# Mutating a nanobody against a VapC9 PIN-like protein

The target, a VapC9 PIN-like domain-containing protein from Nitrososphaerota: MKIIADSSFLMMCIDYGRALLTVLEEKLGDKLELVIPDVVRSELERMASLKGRRGALAIGALKMVEEAEVMDTYNRESVDGAILELARRTGYPVATVDKTLAKLLRANGVRVVTVTKTGKPRVERRLL

The starting nanobody: EVQLVESGGGLVQAGGSLRLSCVASGITISEALMAWYRQPPGNERDWVATIYMDFTKYADSVKGRFTVSRDNAKNTLYLQMNSLEPEDTATYYCWDVNNNIWGQGTLVTVSS

Predicted structure:
């Protein structure tokens, strides 16, 4: 299944290791094909120059998605707005751990995949 | 238990080269998110390079002069430092980012 990923989810995948994606695939019963909004890739590239743990996680996230499909977005007001635009255009669910973005997406009928702080994935079914 | 042991530091003249090693135990270094940092005397630790799988990124100050690599059979991370300058004088650390484990460091002194 295709799933749009934001920076927070990708960095969480690197922080918890590759097992997080495997656990999600097992719970969903399907392989995840990550789709990366162009603004998310740009955000990761900027963060990759930061010192400390966030910079290192962003570098790992860039490697994880280096062969993933990057899709253009056209909303230049915000990254969250661009992610919502892409989700509505494609009908794909969004993977994020950002509670503000998840709330925005849910309010607009977008399915959200998230992870608890213990690494437990959650998929909202009420939009099926 | 994760342990990281750096080695290969020493005194070198400007323009010289050194190769630093970081031997890991308790992790598989080929799968780890690893970084090199350095701490100049009296200063904060500065990022040098990060490696994940075959993907590498370098600080602008070392790009083109330093190369990070791995030897998976020896579970060892390397930092090849070429064209060394006095400003490269620091204690160099390897860092296992996921486990937040640092090595003890190895001192590099670059003389004029």
């Amino acid at each position: 299944m295709k799933i749009i990923a934001d920076s927070s989810f990708l960095m969480m995948c690197i922080d918890y290791g590759r097992a997080l994606l495997t656990v999600l695939e097992e719970k969903l019963g399907d392989k995840l094909e990550l789709v990366i909004p162009d603004v998310v890739r740009s955000e990761l590239e900027r963060m990759a120059s930061l010192k400390g743990r966030r910079g290192a996680l962003a570098i790992g996230a860039l490697k994880m998605v280096e062969e993933a499909e990057v899709m253009d977005t056209y909303n230049r007001e915000s990254v969250d707005g661009a992610i919502l635009e892409l989700a509505r255009r494609t009908g794909y669910p969004v993977a994020t751990v950002d509670k503000t973005l998840a709330k925005l997406l849910r309010a607009n009928g977008v399915r959200v995949v998230t992870v608890t702080k213990t690494g437990k994935p959650r998929v909202e079914r009420r939009l099926l | 238990e994760v342990q990281l042991v750096e080695s290969g530091g020493g005194l070198v003249q400007a323009g010289g080269s050194l190769r630093l090693s970081c031997v890991a135990s308790g992790i598989t270094i080929s799968e780890a998110l690893m970084a090199w940092y350095r701490q100049p005397p009296g200063n904060e630790r500065d990022w040098v390079a990060t490696i994940y799988m075959d993907f590498t990124k370098y600080a602008d100050s070392v790009k083109g002069r330093f190369t990070v690599s791995r030897d998976n059979a020896k579970n060892t991370l390397y930092l090849q430092m070429n064209s060394l300058e006095p400003e490269d004088t620091a204690t160099y650390y390897c860092w296992d980012v996921n486990n937040n484990i640092w090595g003890q460091g190895t001192l590099v002194t670059v003389s004029s």

The site centred on a helical stretch of the target from R53 to K63, with nearby helical residues I14, D15, E45 and A48 and loop residues K51, G52 and E66. The nanobody met it with all three binding loops (CDRs) and part of its framework. Numbering is sequential along each chain rather than by an antibody scheme, and all mutations are in the binder. Every structure and binding outcome here was computed, not measured.

## D54W

The first candidate, D54W in CDR2, scored far below the starting design. The aspartate had formed a salt bridge with target K63, despite lying near the like-charged E66. Tryptophan offered bulk without charge, and the nanobody could no longer be placed reliably.

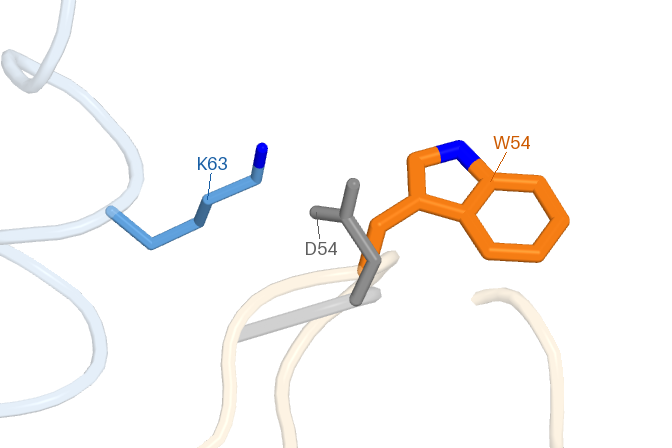
D54W beside target K63, with the old side chain in gray, the new one in orange and target residues in blue. Dashes in these pictures mark polar contacts in a single prediction; the text goes by what most predictions agree on, which may be fewer bonds.

## M53E and V97P

With M53E in CDR2 and V97P in CDR3, the modelled interaction got much weaker and the pose uncertain. M53 had rested against target K63, while V97 touched target A56 and made a backbone hydrogen bond to target R53. Proline lacks an amide hydrogen and restricts the backbone, making it a plausible but untested cause.

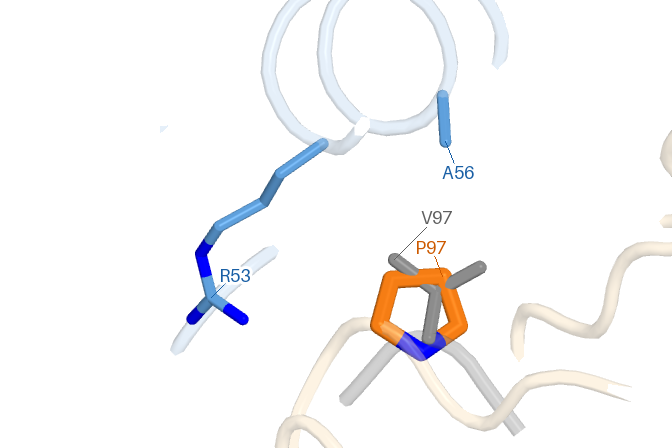
V97P with target R53 and A56.

## W95Q and N98E

The CDR3 pair W95Q and N98E was predicted to bind far more weakly, with no dependable pose. W95 had covered target G52 and R53, and N98 had hydrogen-bonded to the backbone of target I14 and D15. Losing the ring or bringing an acid near D15 could each have been responsible.

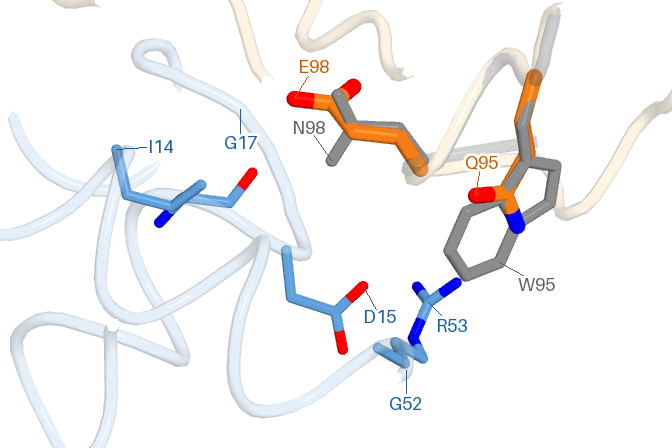
W95Q and N98E, overlaid on the earlier pose, with target I14, D15, G52 and R53.

## N98I

N98I scored below the starting design. Isoleucine's side chain cannot make asparagine's hydrogen bonds to the target backbone, which may explain why the placement became doubtful.

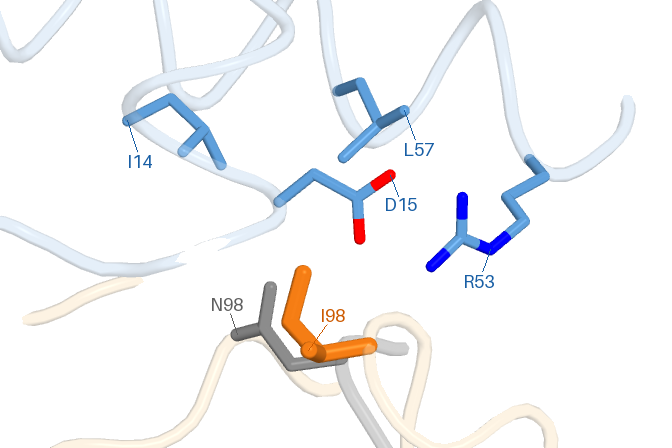
N98I near target I14, D15, R53 and L57.

## N98R

N98R was predicted to bind more tightly and became the working design. Arginine kept the hydrogen bond to the backbone of target I14 but dropped the one to D15. Its positive charge may have suited the acidic D15, although no salt bridge appeared.

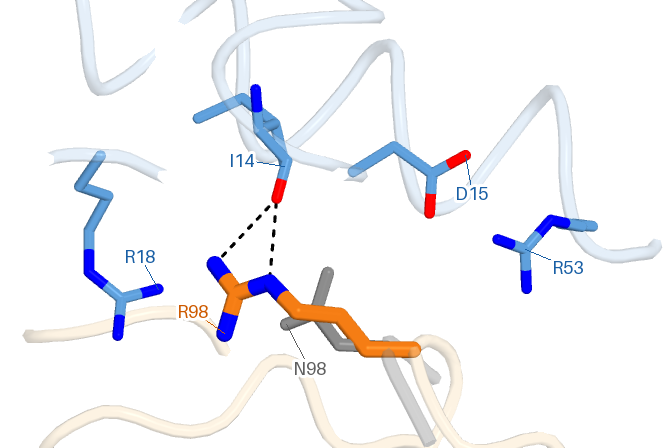
N98R near target I14, D15, R18 and R53.

## E31K and R98S

Combining E31K in CDR1 with R98S made the modelled interaction much weaker, leaving the pose unresolved. E31 had made no lasting target contact. Serine was perhaps too short to reach target I14 as arginine had, but the charge reversal may also have mattered.

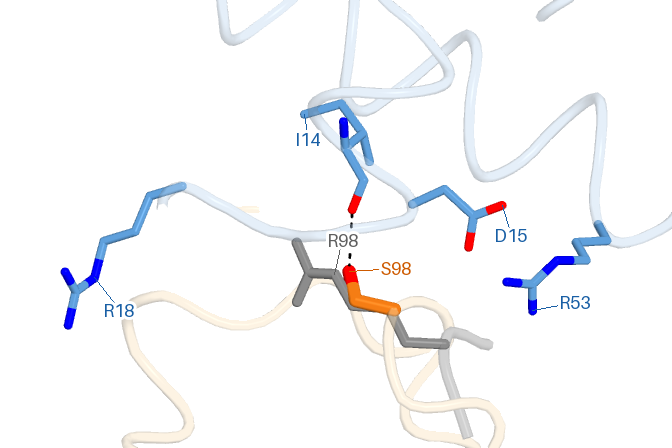
R98S near target I14, D15, R18 and R53.

## F55Y and V97I

The candidate with F55Y in CDR2 and V97I scored below the working design. Tyrosine kept phenylalanine's contacts with target I59 and K63 but lost L62. Isoleucine preserved the backbone bond to target R53 and the contact with target A56, yet no longer nestled against R53. Either larger side chain may have fitted less snugly.

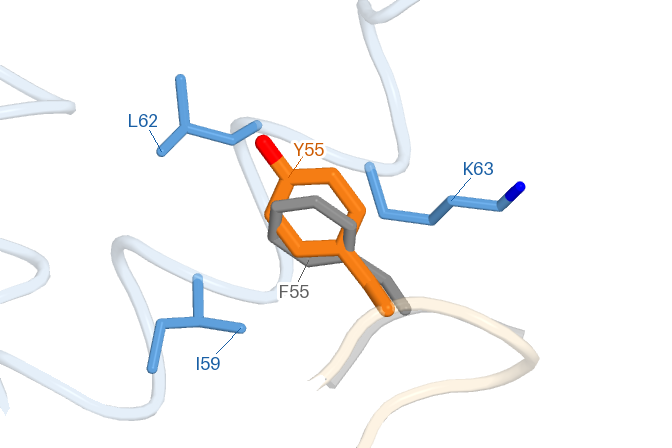
F55Y with target I59, L62 and K63.

## D54E and R98L

D54E with R98L was predicted to bind much more weakly, and no trustworthy pose emerged. Glutamate kept the charge that paired with target K63 but changed its reach, while leucine removed the group that bonded to target I14. Their effects could not be separated.

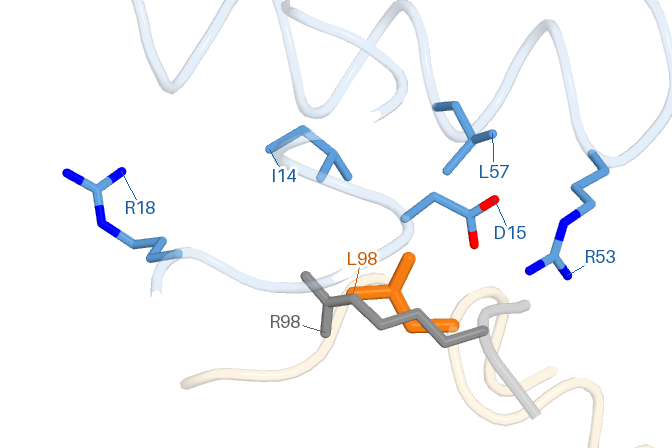
R98L near target I14, D15, R53 and L57.

## Y52T

Y52T in CDR2 scored far below the working design, with an uncertain placement. Tyrosine had spanned target I14, G60 and K63. A flat ring can lie close over a helical glycine, and the small threonine probably left that surface uncovered.

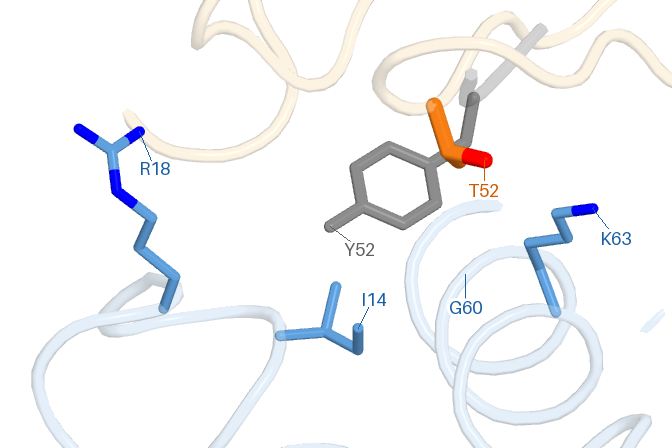
Y52T with target I14, G60 and K63.

## R98A

The modelled interaction got far weaker with R98A, and the pose was unreliable. Alanine removed both the charge and the hydrogen bond to target I14, suggesting that the arginine side chain helped hold CDR3 in place.

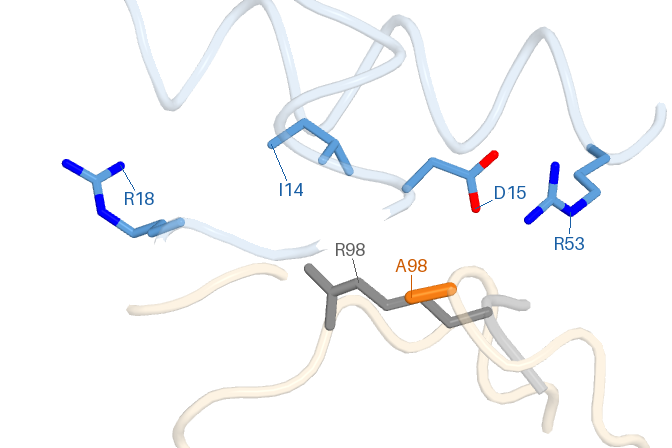
R98A near target I14, D15, R18 and R53.

## Y52L

Y52L was predicted to bind much more weakly than the working design. Although hydrophobic, leucine is shorter than tyrosine and may not have spanned target I14, G60 and K63. The pose was too uncertain to tell.

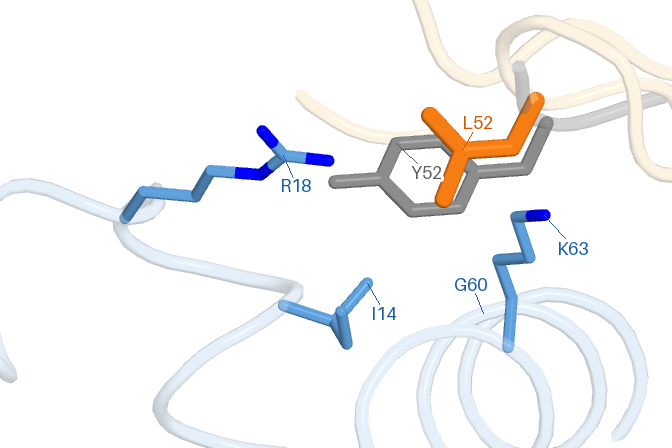
Y52L with target I14, G60 and K63.

## M53E and K57R

Together, M53E and K57R in CDR2 strengthened the modelled interaction, and both entered the working design. Glutamate lay against target K63 as methionine had, without a salt bridge. Arginine kept lysine's contact with target I59, gave up A48 and formed a salt bridge with target E45, while binder F55 lost touch with I59. The new bridge was an appealing explanation, but neither mutation was tested alone.

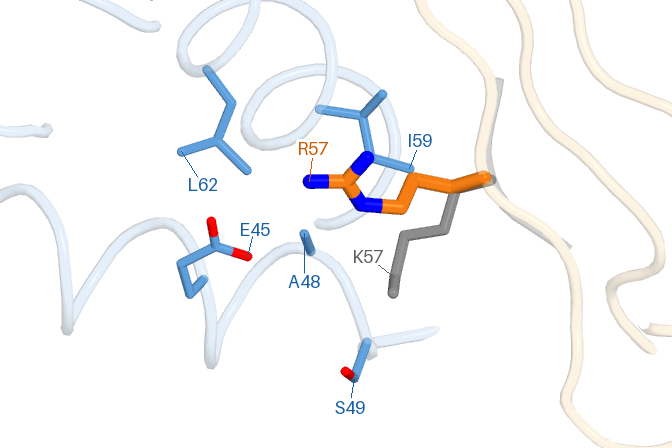
K57R with target E45, A48, I59 and L62.

## T56A

T56A in CDR2 scored above the working design and was carried forward. Neither residue made steady contact with the target, but neighbouring F55 regained target I59. The smaller side chain may have let the loop settle differently.

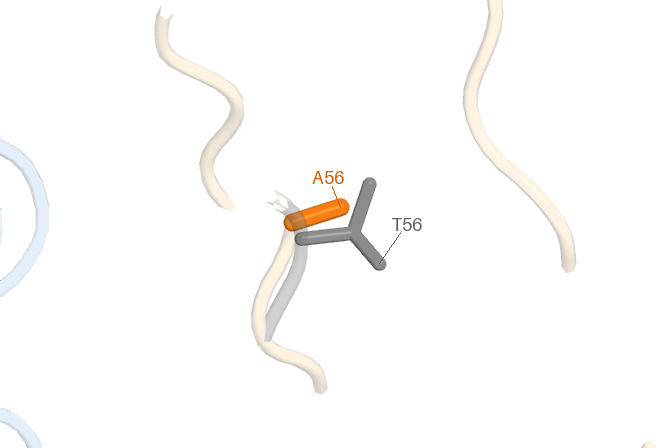
T56A, with no target residue close enough to be drawn.

## Y52R and F55L

With Y52R and F55L, predicted binding became far weaker and the placement unclear. The two rings had together covered target I14, I59, G60, L62 and K63. Both were now gone, and arginine may also have been repelled by K63.

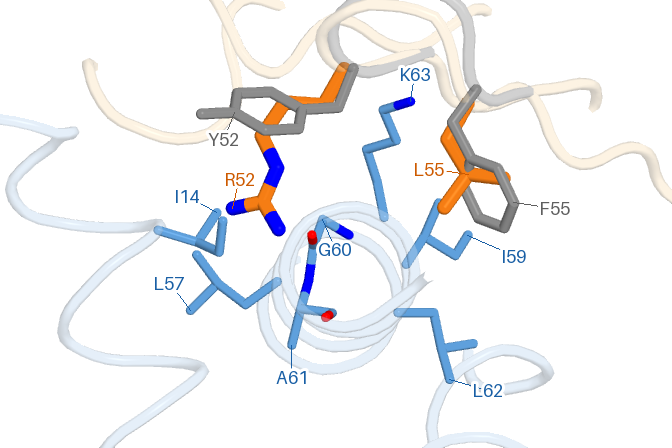
Y52R and F55L, overlaid on the earlier pose, with target I14, I59, G60, L62 and K63.

## R98N

Reverting with R98N weakened the modelled interaction. Arginine had bonded to the backbone of target I14 and by now also leaned against D15. Asparagine again bonded to both backbones, so arginine's advantage seemed to lie in its length or charge rather than in extra hydrogen bonding.

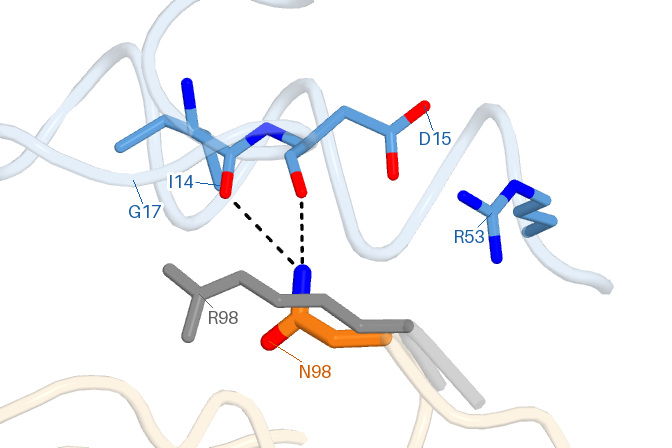
R98N near target I14, D15, G17 and R53.

## Y52L on the updated design

Y52L, now alongside E53, A56 and R57 in the binder, scored about level with the working design, which kept its tyrosine. Leucine held target G60 and K63 but lost I14. Since this mutation had earlier been very costly, the remodelled CDR2 may have reduced dependence on the ring.

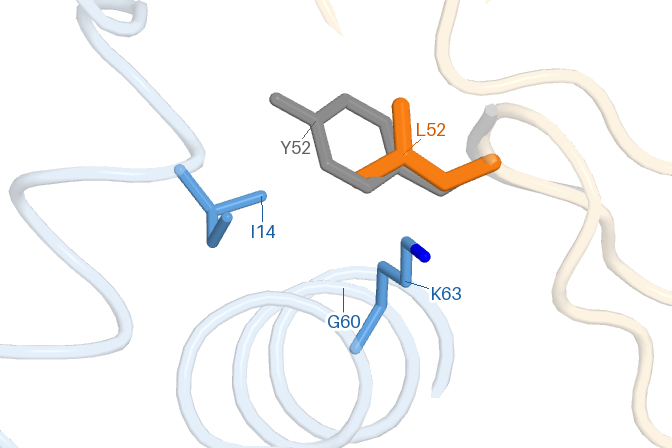
Y52L with target I14, G60 and K63.

## W95Y

W95Y scored far below the working design. Where tryptophan had lain against target G52 and R53, tyrosine only grazed R53. The broad double ring apparently mattered more than simply being aromatic.

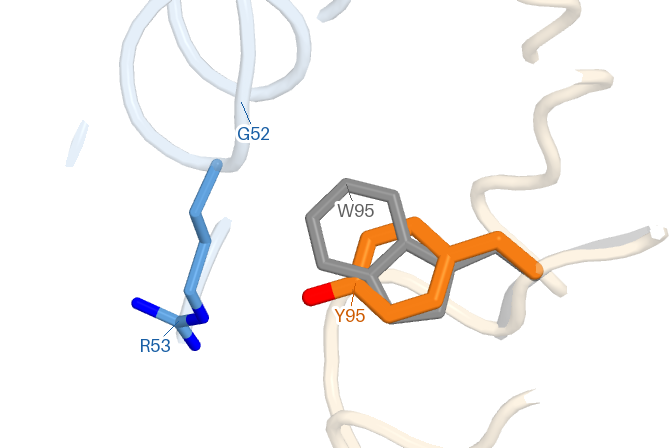
W95Y with target G52 and R53.

## Y52V and D54N

The pair Y52V and D54N was predicted to bind more weakly. Valine touched only target K63, giving up I14 and G60, and the neutral asparagine lost the salt bridge without finding another steady contact. Either loss could have contributed.

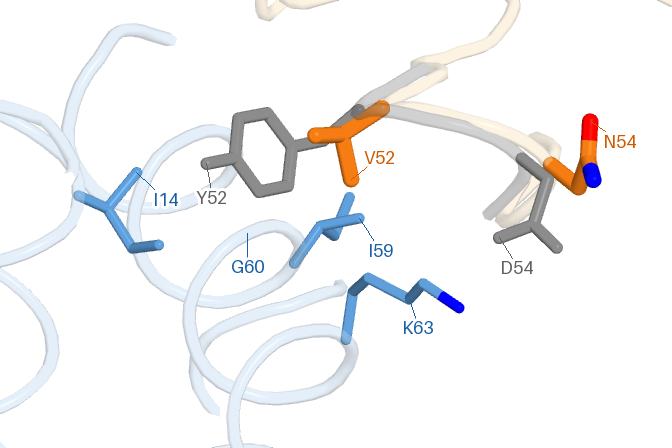
Y52V and D54N with target I14, I59, G60 and K63.

## The final design

The best design carried M53E, T56A, K57R and N98R. It scored far above the start, and its predicted interface was moderately confident.

Its sequence: EVQLVESGGGLVQAGGSLRLSCVASGITISEALMAWYRQPPGNERDWVATIYEDFARYADSVKGRFTVSRDNAKNTLYLQMNSLEPEDTATYYCWDVRNNIWGQGTLVTVSS

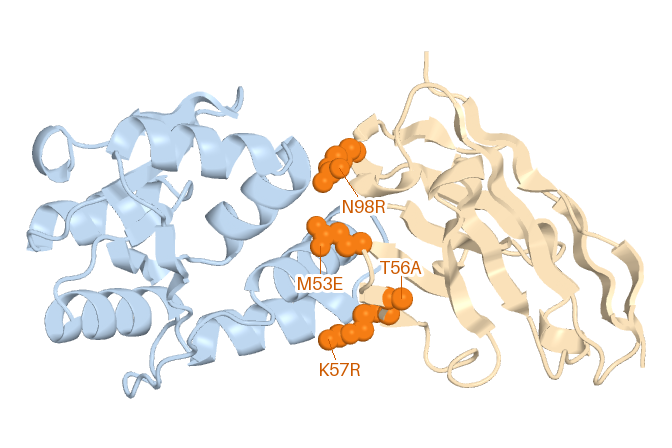
The final complex, with the target in pale blue, the binder in pale orange and side chains differing from the start as orange spheres.

## What this target wants from a binder

The predictions favored broad nonpolar cover over the target's central helix. Binder W95 covered target G52 and R53, and F55 covered I59, L62 and K63. Y52 spanned target I14, G60 and K63, with leucine matching it only after CDR2 had changed. Binder L33, W47, T50 and V97 filled in around target A56, L57 and I59.

Around that core, the models favored complementary charges: binder D54 against target K63, R57 against E45, and R98 near D15, bonded to the backbone of I14. Framework D46 paired with target K51 and Y37 bonded to the G52 backbone, though neither was varied. At binder position 56, off the interface, alanine did better than threonine.

The predictions argued against shrinking W95, placing small or nonpolar residues at binder position 98, and putting threonine at 52 or tryptophan at 54. Changes at 55 and 97 also fared poorly, but were only tried in pairs.